Nanobody variants against a Cytophagales RES domain-containing protein

This site on a RES domain-containing protein from Cytophagales posed a mixed chemical problem. Acidic side chains lay among hydrophobic ones and exposed backbone, so a binder had to cover greasy surface without burying charges or polar groups unpartnered. Both the structures and the binding changes described here came from a prediction model, and none was measured.

Target sequence: MLVFRIEKKKYQPTYPPHGSRFANGRWSTKDMWVVYTSENIALAKLETLANSGSRIPQNRFVLTLEIDDDTPLAEITVNDLPQNWHDYPSPKQLAEIVKDIMNSQLYVGAIVPSVQSPREKNILLFPEHPEFGRCVSRLDETDEYFDPRLK

Starting nanobody: QVQLVESGGGLVQAGGSLRLSCAASGSISSFEVVGWYRQAPGKQRELVAVIYSGGRTRYADSVEGRSTISSDNAKNTVYLQLSSLKPEDTAVYYCNAQGRYYGVNKEKYDYWGQGTQVTVSS

The predicted pose of the binder on its target:
């Protein structure tokens, strides 16, 4: 399957991406190495816009990754989450679930629901998993424009 | 609620073999991964081997080449064959099964057996 991540161009030489190690996110704390991706580019743009404040994102590229079809991925469903899972700031239980999954070393990543598009999925990837390099391939890096009318 | 029951542990001489069994009270085909862990006294629990629902297996370096994990879905049982046993393999061996769908309630997706003792004498 293909997954997509939008990054600032200055980070383009860095692979695997730094991911969550600069700030807490909905599914991670900064002591966790989690790379957030989306199942499509439009969702990746929505996630980027949601986290960019009032300014239009600039100097961005789309990182396209291929996840091998036999890759072990955990799945978190809305039915098994606290009712306030979509809140900002998010409940700490979300990062705790992902930390347990990551530390088990059973999964290369986790499929999680998206607040930005609730019928679509984001995919968390765990670069520290021993099988990450075999399961996840870098396919493409292409500049991405954000139209100023998006804000 | 799924229950896991380990069996097949015991005392064995170095160089010997054992087959551990993990019998589930429900269908093992409903789990994403079933695995074996071990814990020696004073040590942290460590992964030994896992089998995923698609049949893919993975082994800890310490037992690779000396172990085989397999499943029998008709019997709802996962096996761990250990061979060329060493005194450092002495531990309590635990079966673990995990569902694919994670959430706040661990008992809905994370199941542990009671453990079976393996003792390897020199």
């Amino acid at each position: 399957m293909l997954v997509f991540r939008i990054e600032k161009k200055k980070y383009q030489p860095t692979y695997p991406p730094h991911g969550s190690r600069f700030a807490n996110g909905r599914w991670s704390t900064k002591d966790m190495w989690v790379v957030y991706t989306s199942e499509n580019i439009a969702l990746a743009k929505l996630e980027t816009l949601a986290n960019s404040g009032s300014r239009i994102p600039q100097n961005r590229f789309v990182l396209t990754l291929e996840i091998d079809d036999d890759t072990p991925l955990a799945e978190i469903t809305v039915n098994d989450l606290p009712q306030n899972w979509h809140d900002y700031p998010s409940p700490k239980q979300l990062a705790e679930i992902v930390k347990d999954i990551m530390n088990s070393q059973l999964y290369v990543g986790a499929i999680v629901p998206s607040v930005q598009s609730p019928r679509e999925k984001n995919i968390l990837l765990f670069p520290e998993h021993p099988e990450f390099g075999r399961c996840v391939s870098r396919l493409d890096e292409t500049d991405e424009y954000f139209d100023p009318r998006l804000k | 609620q799924v229950q896991l029951v380990e069996s097949g542990g015991g005392l064995v001489q170095a160089g010997g073999s054992l087959r551990l069994s993990c019998a589930a009270s429900g269908s093992i085909s409903s789990f994403e991964v079933v695995g074996w862990y071990r814990q020696a006294p004073g040590k942290q629990r460590e992964l030994v081997a896992v089998i995923y629902s698609g049949g893919r297996t993975r082994y800890a370096d310490s037992v690779e080449g000396r172990s085989t994990i397999s499943s029998d879905n008709a019997k709802n049982t996962v096996y761990l064959q250990l061979s060329s046993l060493k005194p450092e393999d002495t531990a309590v061996y635990y079966c673990n099964a995990q569902g694919r769908y994670y959430g706040v309630n661990k008992e809905k997706y994370d199941y542990w057996g009671q453990g079976t003792q393996v003792t390897v004498s020199s």

Numbering is sequential along each chain, without antibody conventions. In the starting model, the nanobody's Val33, Val50, Tyr52 and Gln98 surrounded target Leu106, while its CDR3 loop ran alongside target Glu75 and Asp80.

1. With p.Tyr52Leu + p.Arg56His + p.Arg100Leu + p.Tyr102Thr, predicted affinity fell sharply from the starting design. No reliable pose emerged. In CDR2, Tyr52 had covered target Pro72 and Leu106, and Arg56 had paired with target Glu131. In CDR3, Tyr102 had rested on target Ala74, Ile101 and Tyr107. Removing two rings and a salt bridge together probably cost too much.

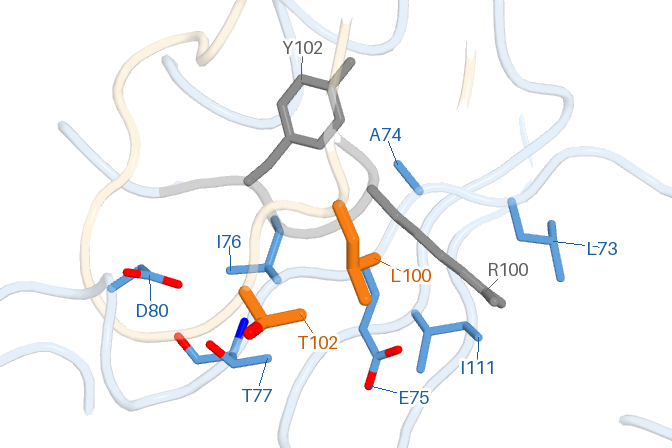
Changes p.Tyr102Thr + p.Arg100Leu overlaid on the earlier pose near target Ala74 and Glu75, with old side chains gray, new ones orange and target residues blue. Only one of the repeated predictions is pictured each time, with dashes for its possible hydrogen bonds; a bond that most other predictions lack is treated as absent in the text.

2. The pair p.Val33Tyr + p.Arg58Tyr was expected to reduce affinity. In CDR1, Tyr33 still touched target Leu106. In CDR2, Tyr58 gave up arginine's hydrogen bond to the target Gln105 backbone, instead meeting Pro72 and bonding to Glu131 and Arg134. The pose shifted, breaking the binder's Arg56 salt bridge and Val50 packing, losses that apparently outweighed the new contacts.

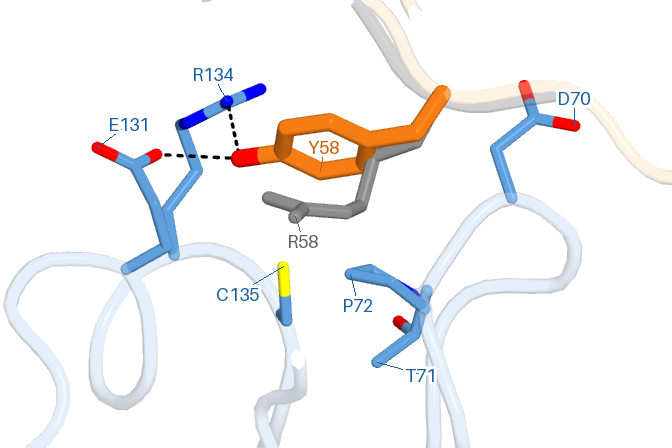
Change p.Arg58Tyr near target Pro72, Glu131 and Arg134, with the old binder overlaid on the new pose.

3. After p.Tyr102Trp + p.Val104Ala, predicted binding was essentially unchanged, and the starting design remained the running best. Trp102 kept tyrosine's packing and reached target Asp100, but lost the hydrogen bond to target Tyr107. Ala104 no longer touched target Pro82. Both retained their backbone bonds, to target Glu75 and Asp80 respectively, which may explain the tolerance.

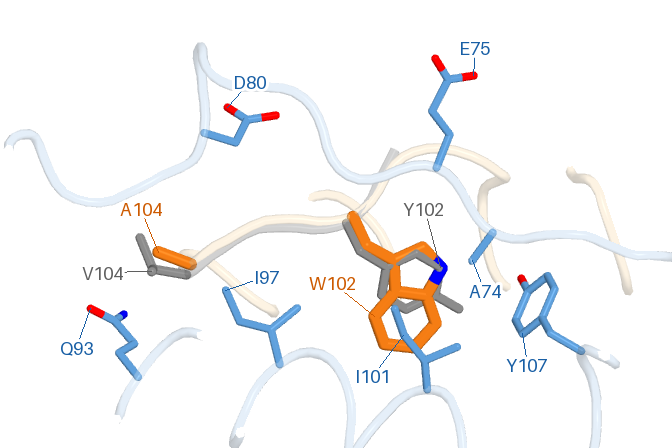
Changes p.Tyr102Trp + p.Val104Ala among target Ala74, Asp80, Ile101 and Tyr107.

4. The CDR3 changes p.Arg100Gly + p.Gly103Tyr were predicted to impair binding severely. The original residues had only grazed the target, so lost contacts hardly explained the absence of a credible complex. Perhaps the loop needed glycine's small size or unusual backbone angles at 103.

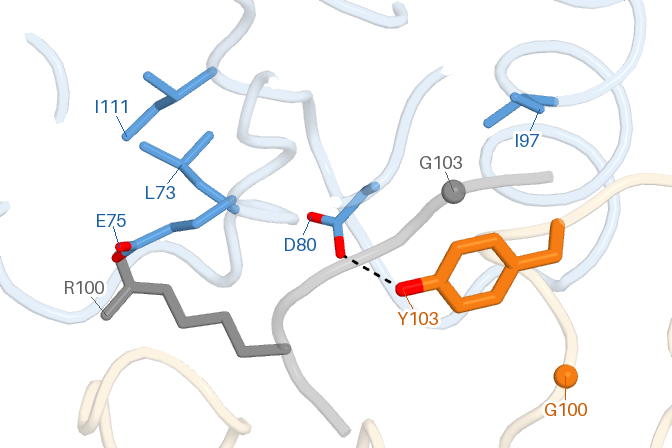
Changes p.Gly103Tyr + p.Arg100Gly near target Glu75, Asp80 and Ile97.

5. Predicted binding was greatly reduced by p.Val50Leu + p.Arg56Trp + p.Tyr102Met + p.Gly103Ile, with no dependable pose. Leucine added bulk beside target Leu106, tryptophan could not supply the charge facing target Glu131, and methionine lacked the ring that had met target Tyr107. Gly103 was also replaced again, so no single cause stood out.

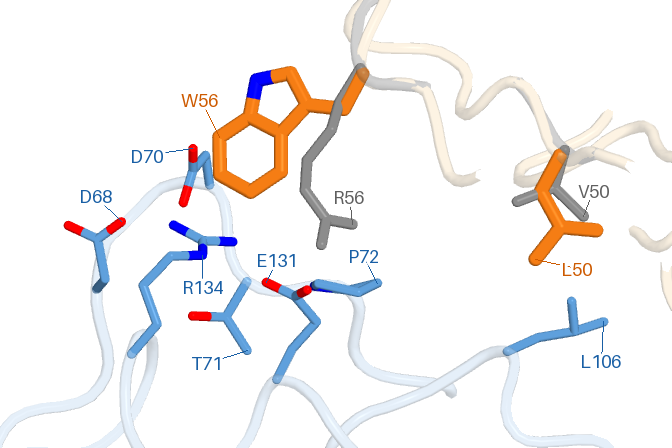
Changes p.Arg56Trp + p.Val50Leu overlaid on the earlier pose near target Pro72, Leu106 and Glu131.

6. For p.Tyr52Met + p.Arg58Thr, both in CDR2, predicted affinity dropped steeply and the placement became uncertain. Tyr52 and Arg58 had hydrogen-bonded to the backbone of target Leu106 and Gln105, respectively. Methionine has no hydroxyl, and threonine was probably too short to reach.

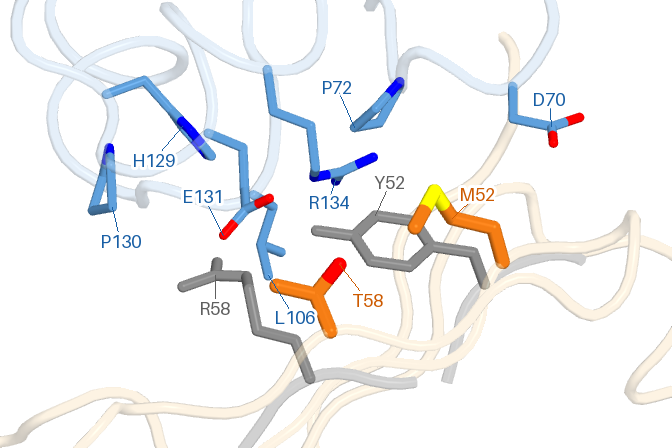
Changes p.Arg58Thr + p.Tyr52Met near target Pro72, Leu106 and Glu131.

7. The variant p.Tyr52Leu + p.Arg100Tyr was expected to reduce affinity greatly and could not be placed confidently. Binder Arg100 had only brushed target Glu75, making Tyr52 the likelier loss. Leucine offered neither a flat ring for target Pro72 nor a hydrogen-bond donor.

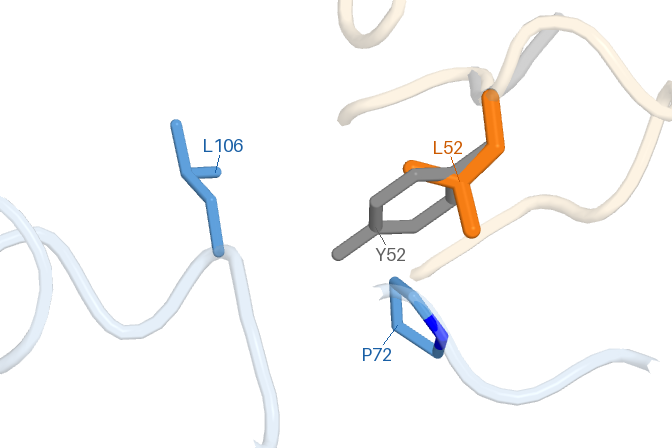
Change p.Tyr52Leu overlaid on the earlier pose beside target Pro72 and Leu106.

8. With p.Val33Ile + p.Gly99Arg, predicted affinity rose, giving a new running best. Ile33, one carbon larger, kept target Leu106 and also reached Tyr107, which Arg99 in CDR3 merely skimmed. Binder Val104 gained packing against target Asp80 and Ile97. Fuller hydrophobic coverage plausibly helped, though neither change was tested alone.

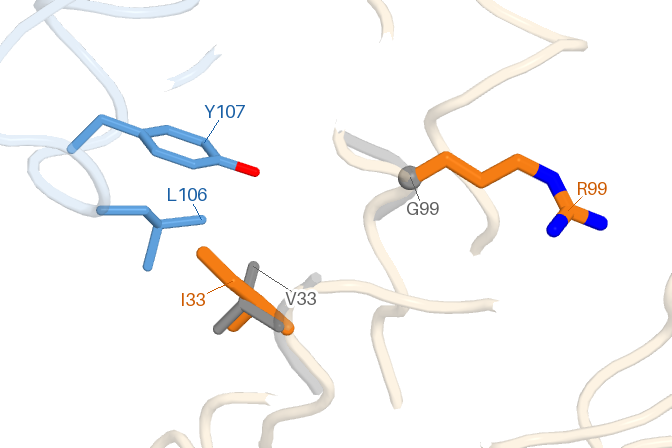
Changes p.Val33Ile + p.Gly99Arg beside target Leu106 and Tyr107.

9. Against that design, p.Ile33Val + p.Tyr52Pro was predicted to impair binding heavily, and no convincing complex formed. Valine had been workable at the start, so suspicion fell on proline, which removed the ring over target Pro72 and could distort CDR2.

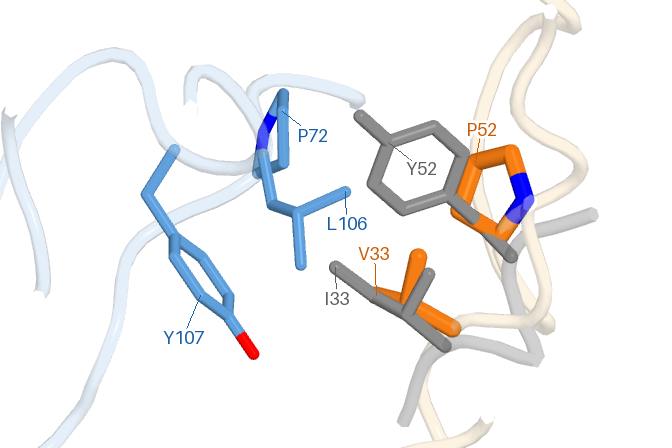
Changes p.Ile33Val + p.Tyr52Pro near target Pro72, Leu106 and Tyr107.

10. The combination p.Ile33Phe + p.Gln98Leu + p.Tyr102Ser + p.Gly103Ala left predicted binding much reduced, without a trustworthy pose. The first two changes reshaped the surface around target Leu106. Serine was presumably too small to cover target Ala74, Ile101 and Tyr107, while alanine may have constrained the loop.

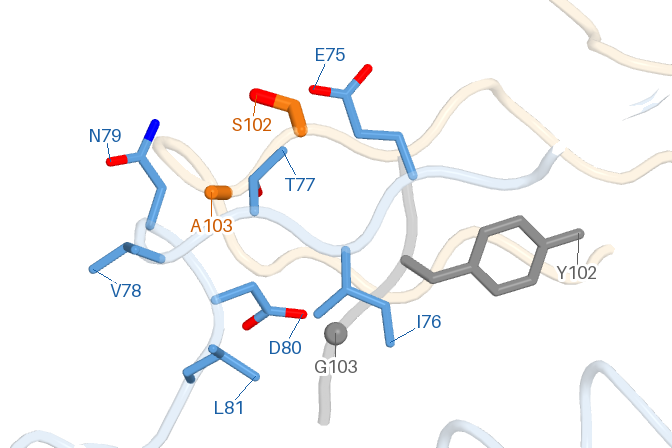
Changes p.Tyr102Ser + p.Gly103Ala overlaid on the earlier pose near target Glu75, Thr77 and Asp80.

11. Predicted affinity fell a long way with p.Ile33Val + p.Arg100Ile + p.Tyr102Trp + p.Val104Ser, and the pose was unresolved. In the running best, Arg100 had formed a salt bridge with target Glu75, and Val104 had packed against target Asp80, Pro82 and Ile97. Since Val33 and Trp102 had been tolerated together in variant 3, the greasy Ile100 and polar Ser104 were likelier causes.

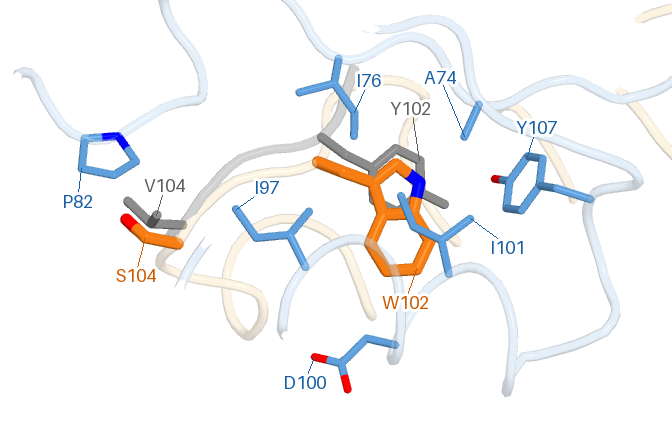
Changes p.Tyr102Trp + p.Val104Ser near target Pro82, Ile97, Ile101 and Tyr107.

12. With p.Ser53Lys + p.Gly54Lys in CDR2, predicted binding was improved, and both changes were carried forward. Neither original residue had made a lasting contact. Lys53 still made none and Lys54 just reached target Asp69, while binder Arg56 gained a hydrogen bond to the target Asp70 backbone. Added positive charge probably suited this acidic loop.

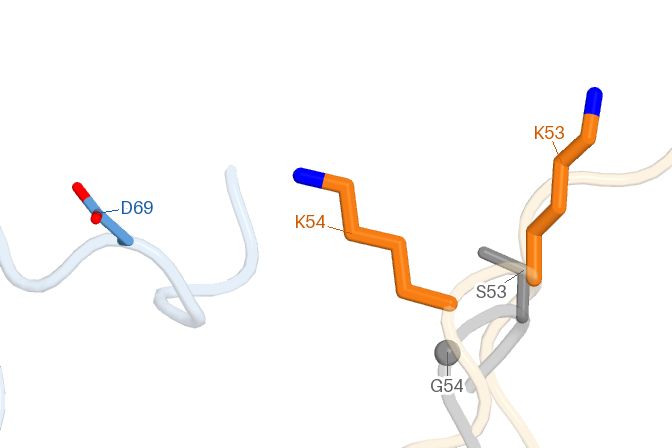
Changes p.Gly54Lys + p.Ser53Lys near target Asp69.

13. The CDR3 pair p.Asn105Phe + p.Lys106Tyr was expected to reduce affinity drastically and gave no reliable pose. Binder Asn105 had hydrogen-bonded to target Asp80, and binder Lys106 had paired with target Asp100. Uncharged rings were likely poor partners for these carboxylates.

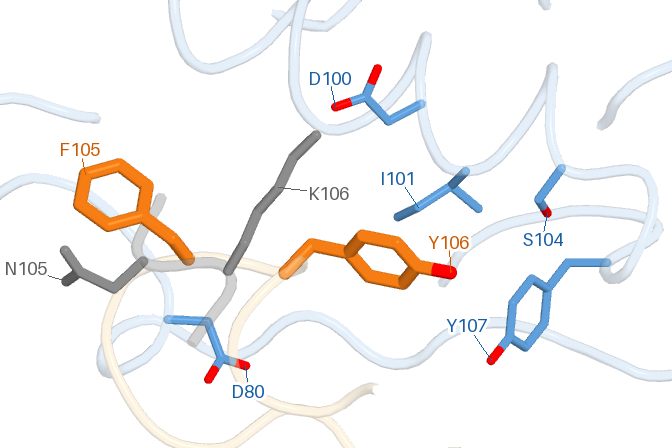
Changes p.Asn105Phe + p.Lys106Tyr near target Asp80 and Asp100.

14. For p.Arg56Tyr + p.Arg58Gln + p.Val104Asn + p.Lys108Arg, predicted affinity plunged and the binding mode was uncertain. The CDR2 arginines had held target Glu131 and the backbone of Asp70 and Gln105, and their neutral replacements probably could not. In CDR3, Asn104 put an amide where valine had met target Pro82, while Arg108 preserved the charge facing target Asp80.

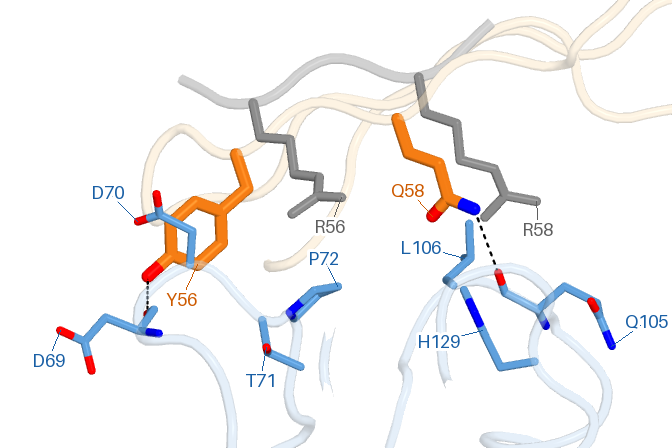
Changes p.Arg56Tyr + p.Arg58Gln near target Asp70, Pro72 and Gln105.

15. The set p.Glu32Asp + p.Thr57Ile + p.Arg100Ser + p.Lys106Arg was expected to enhance affinity greatly and became the running best. Binder Ser100 traded arginine's salt bridge with target Glu75 for a backbone bond to that residue, and also packed against and hydrogen-bonded to target Tyr107. Binder Arg106 lost the salt bridge to target Asp100, while Asp32 in CDR1 and Ile57 in CDR2 made no stable contact. Serine's close polar fit was a plausible contributor, but the contacts did not fully explain so large a gain.

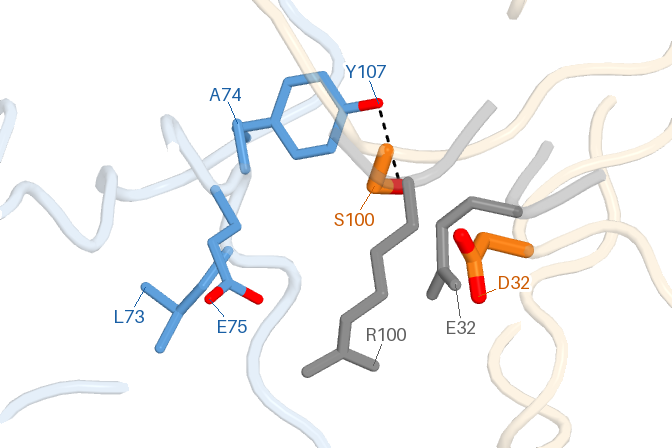
Changes p.Arg100Ser + p.Glu32Asp near target Glu75 and Tyr107.

Variant 15 was the best overall, combining its changes with those of variants 8 and 12. Its modelled interface was confident, and its predicted binding far exceeded the starting design's.

Final nanobody: QVQLVESGGGLVQAGGSLRLSCAASGSISSFDIVGWYRQAPGKQRELVAVIYKKGRIRYADSVEGRSTISSDNAKNTVYLQLSSLKPEDTAVYYCNAQRSYYGVNREKYDYWGQGTQVTVSS

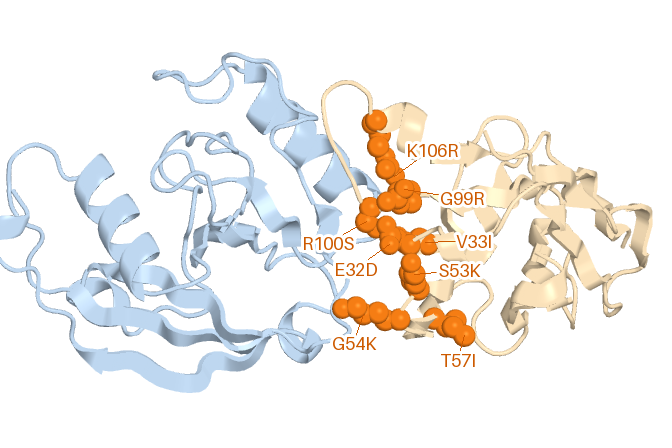
The final complex, with the target pale blue, the binder pale orange and side chains differing from the start as orange spheres.

The predictions favored covering target Pro72, Leu106 and Tyr107 with compact hydrophobes at binder positions 33 and 50 and tyrosine at 52. They favored arginines at 56 and 58 for target Glu131 and nearby backbone, with lysines at 53 and 54 toward the acidic loop. In CDR3, they favored serine at 100, an aromatic at 102, glycine at 103, a small hydrophobe at 104 and lysine at 108, preserving backbone bonds to target Glu75 and Asp80. Although changes were never tested singly, the patterns argued against replacing binder Tyr52, Gly103 or either CDR2 arginine, putting rings at 33, or setting hydrophobes at 100 or 105 beside the target's carboxylates.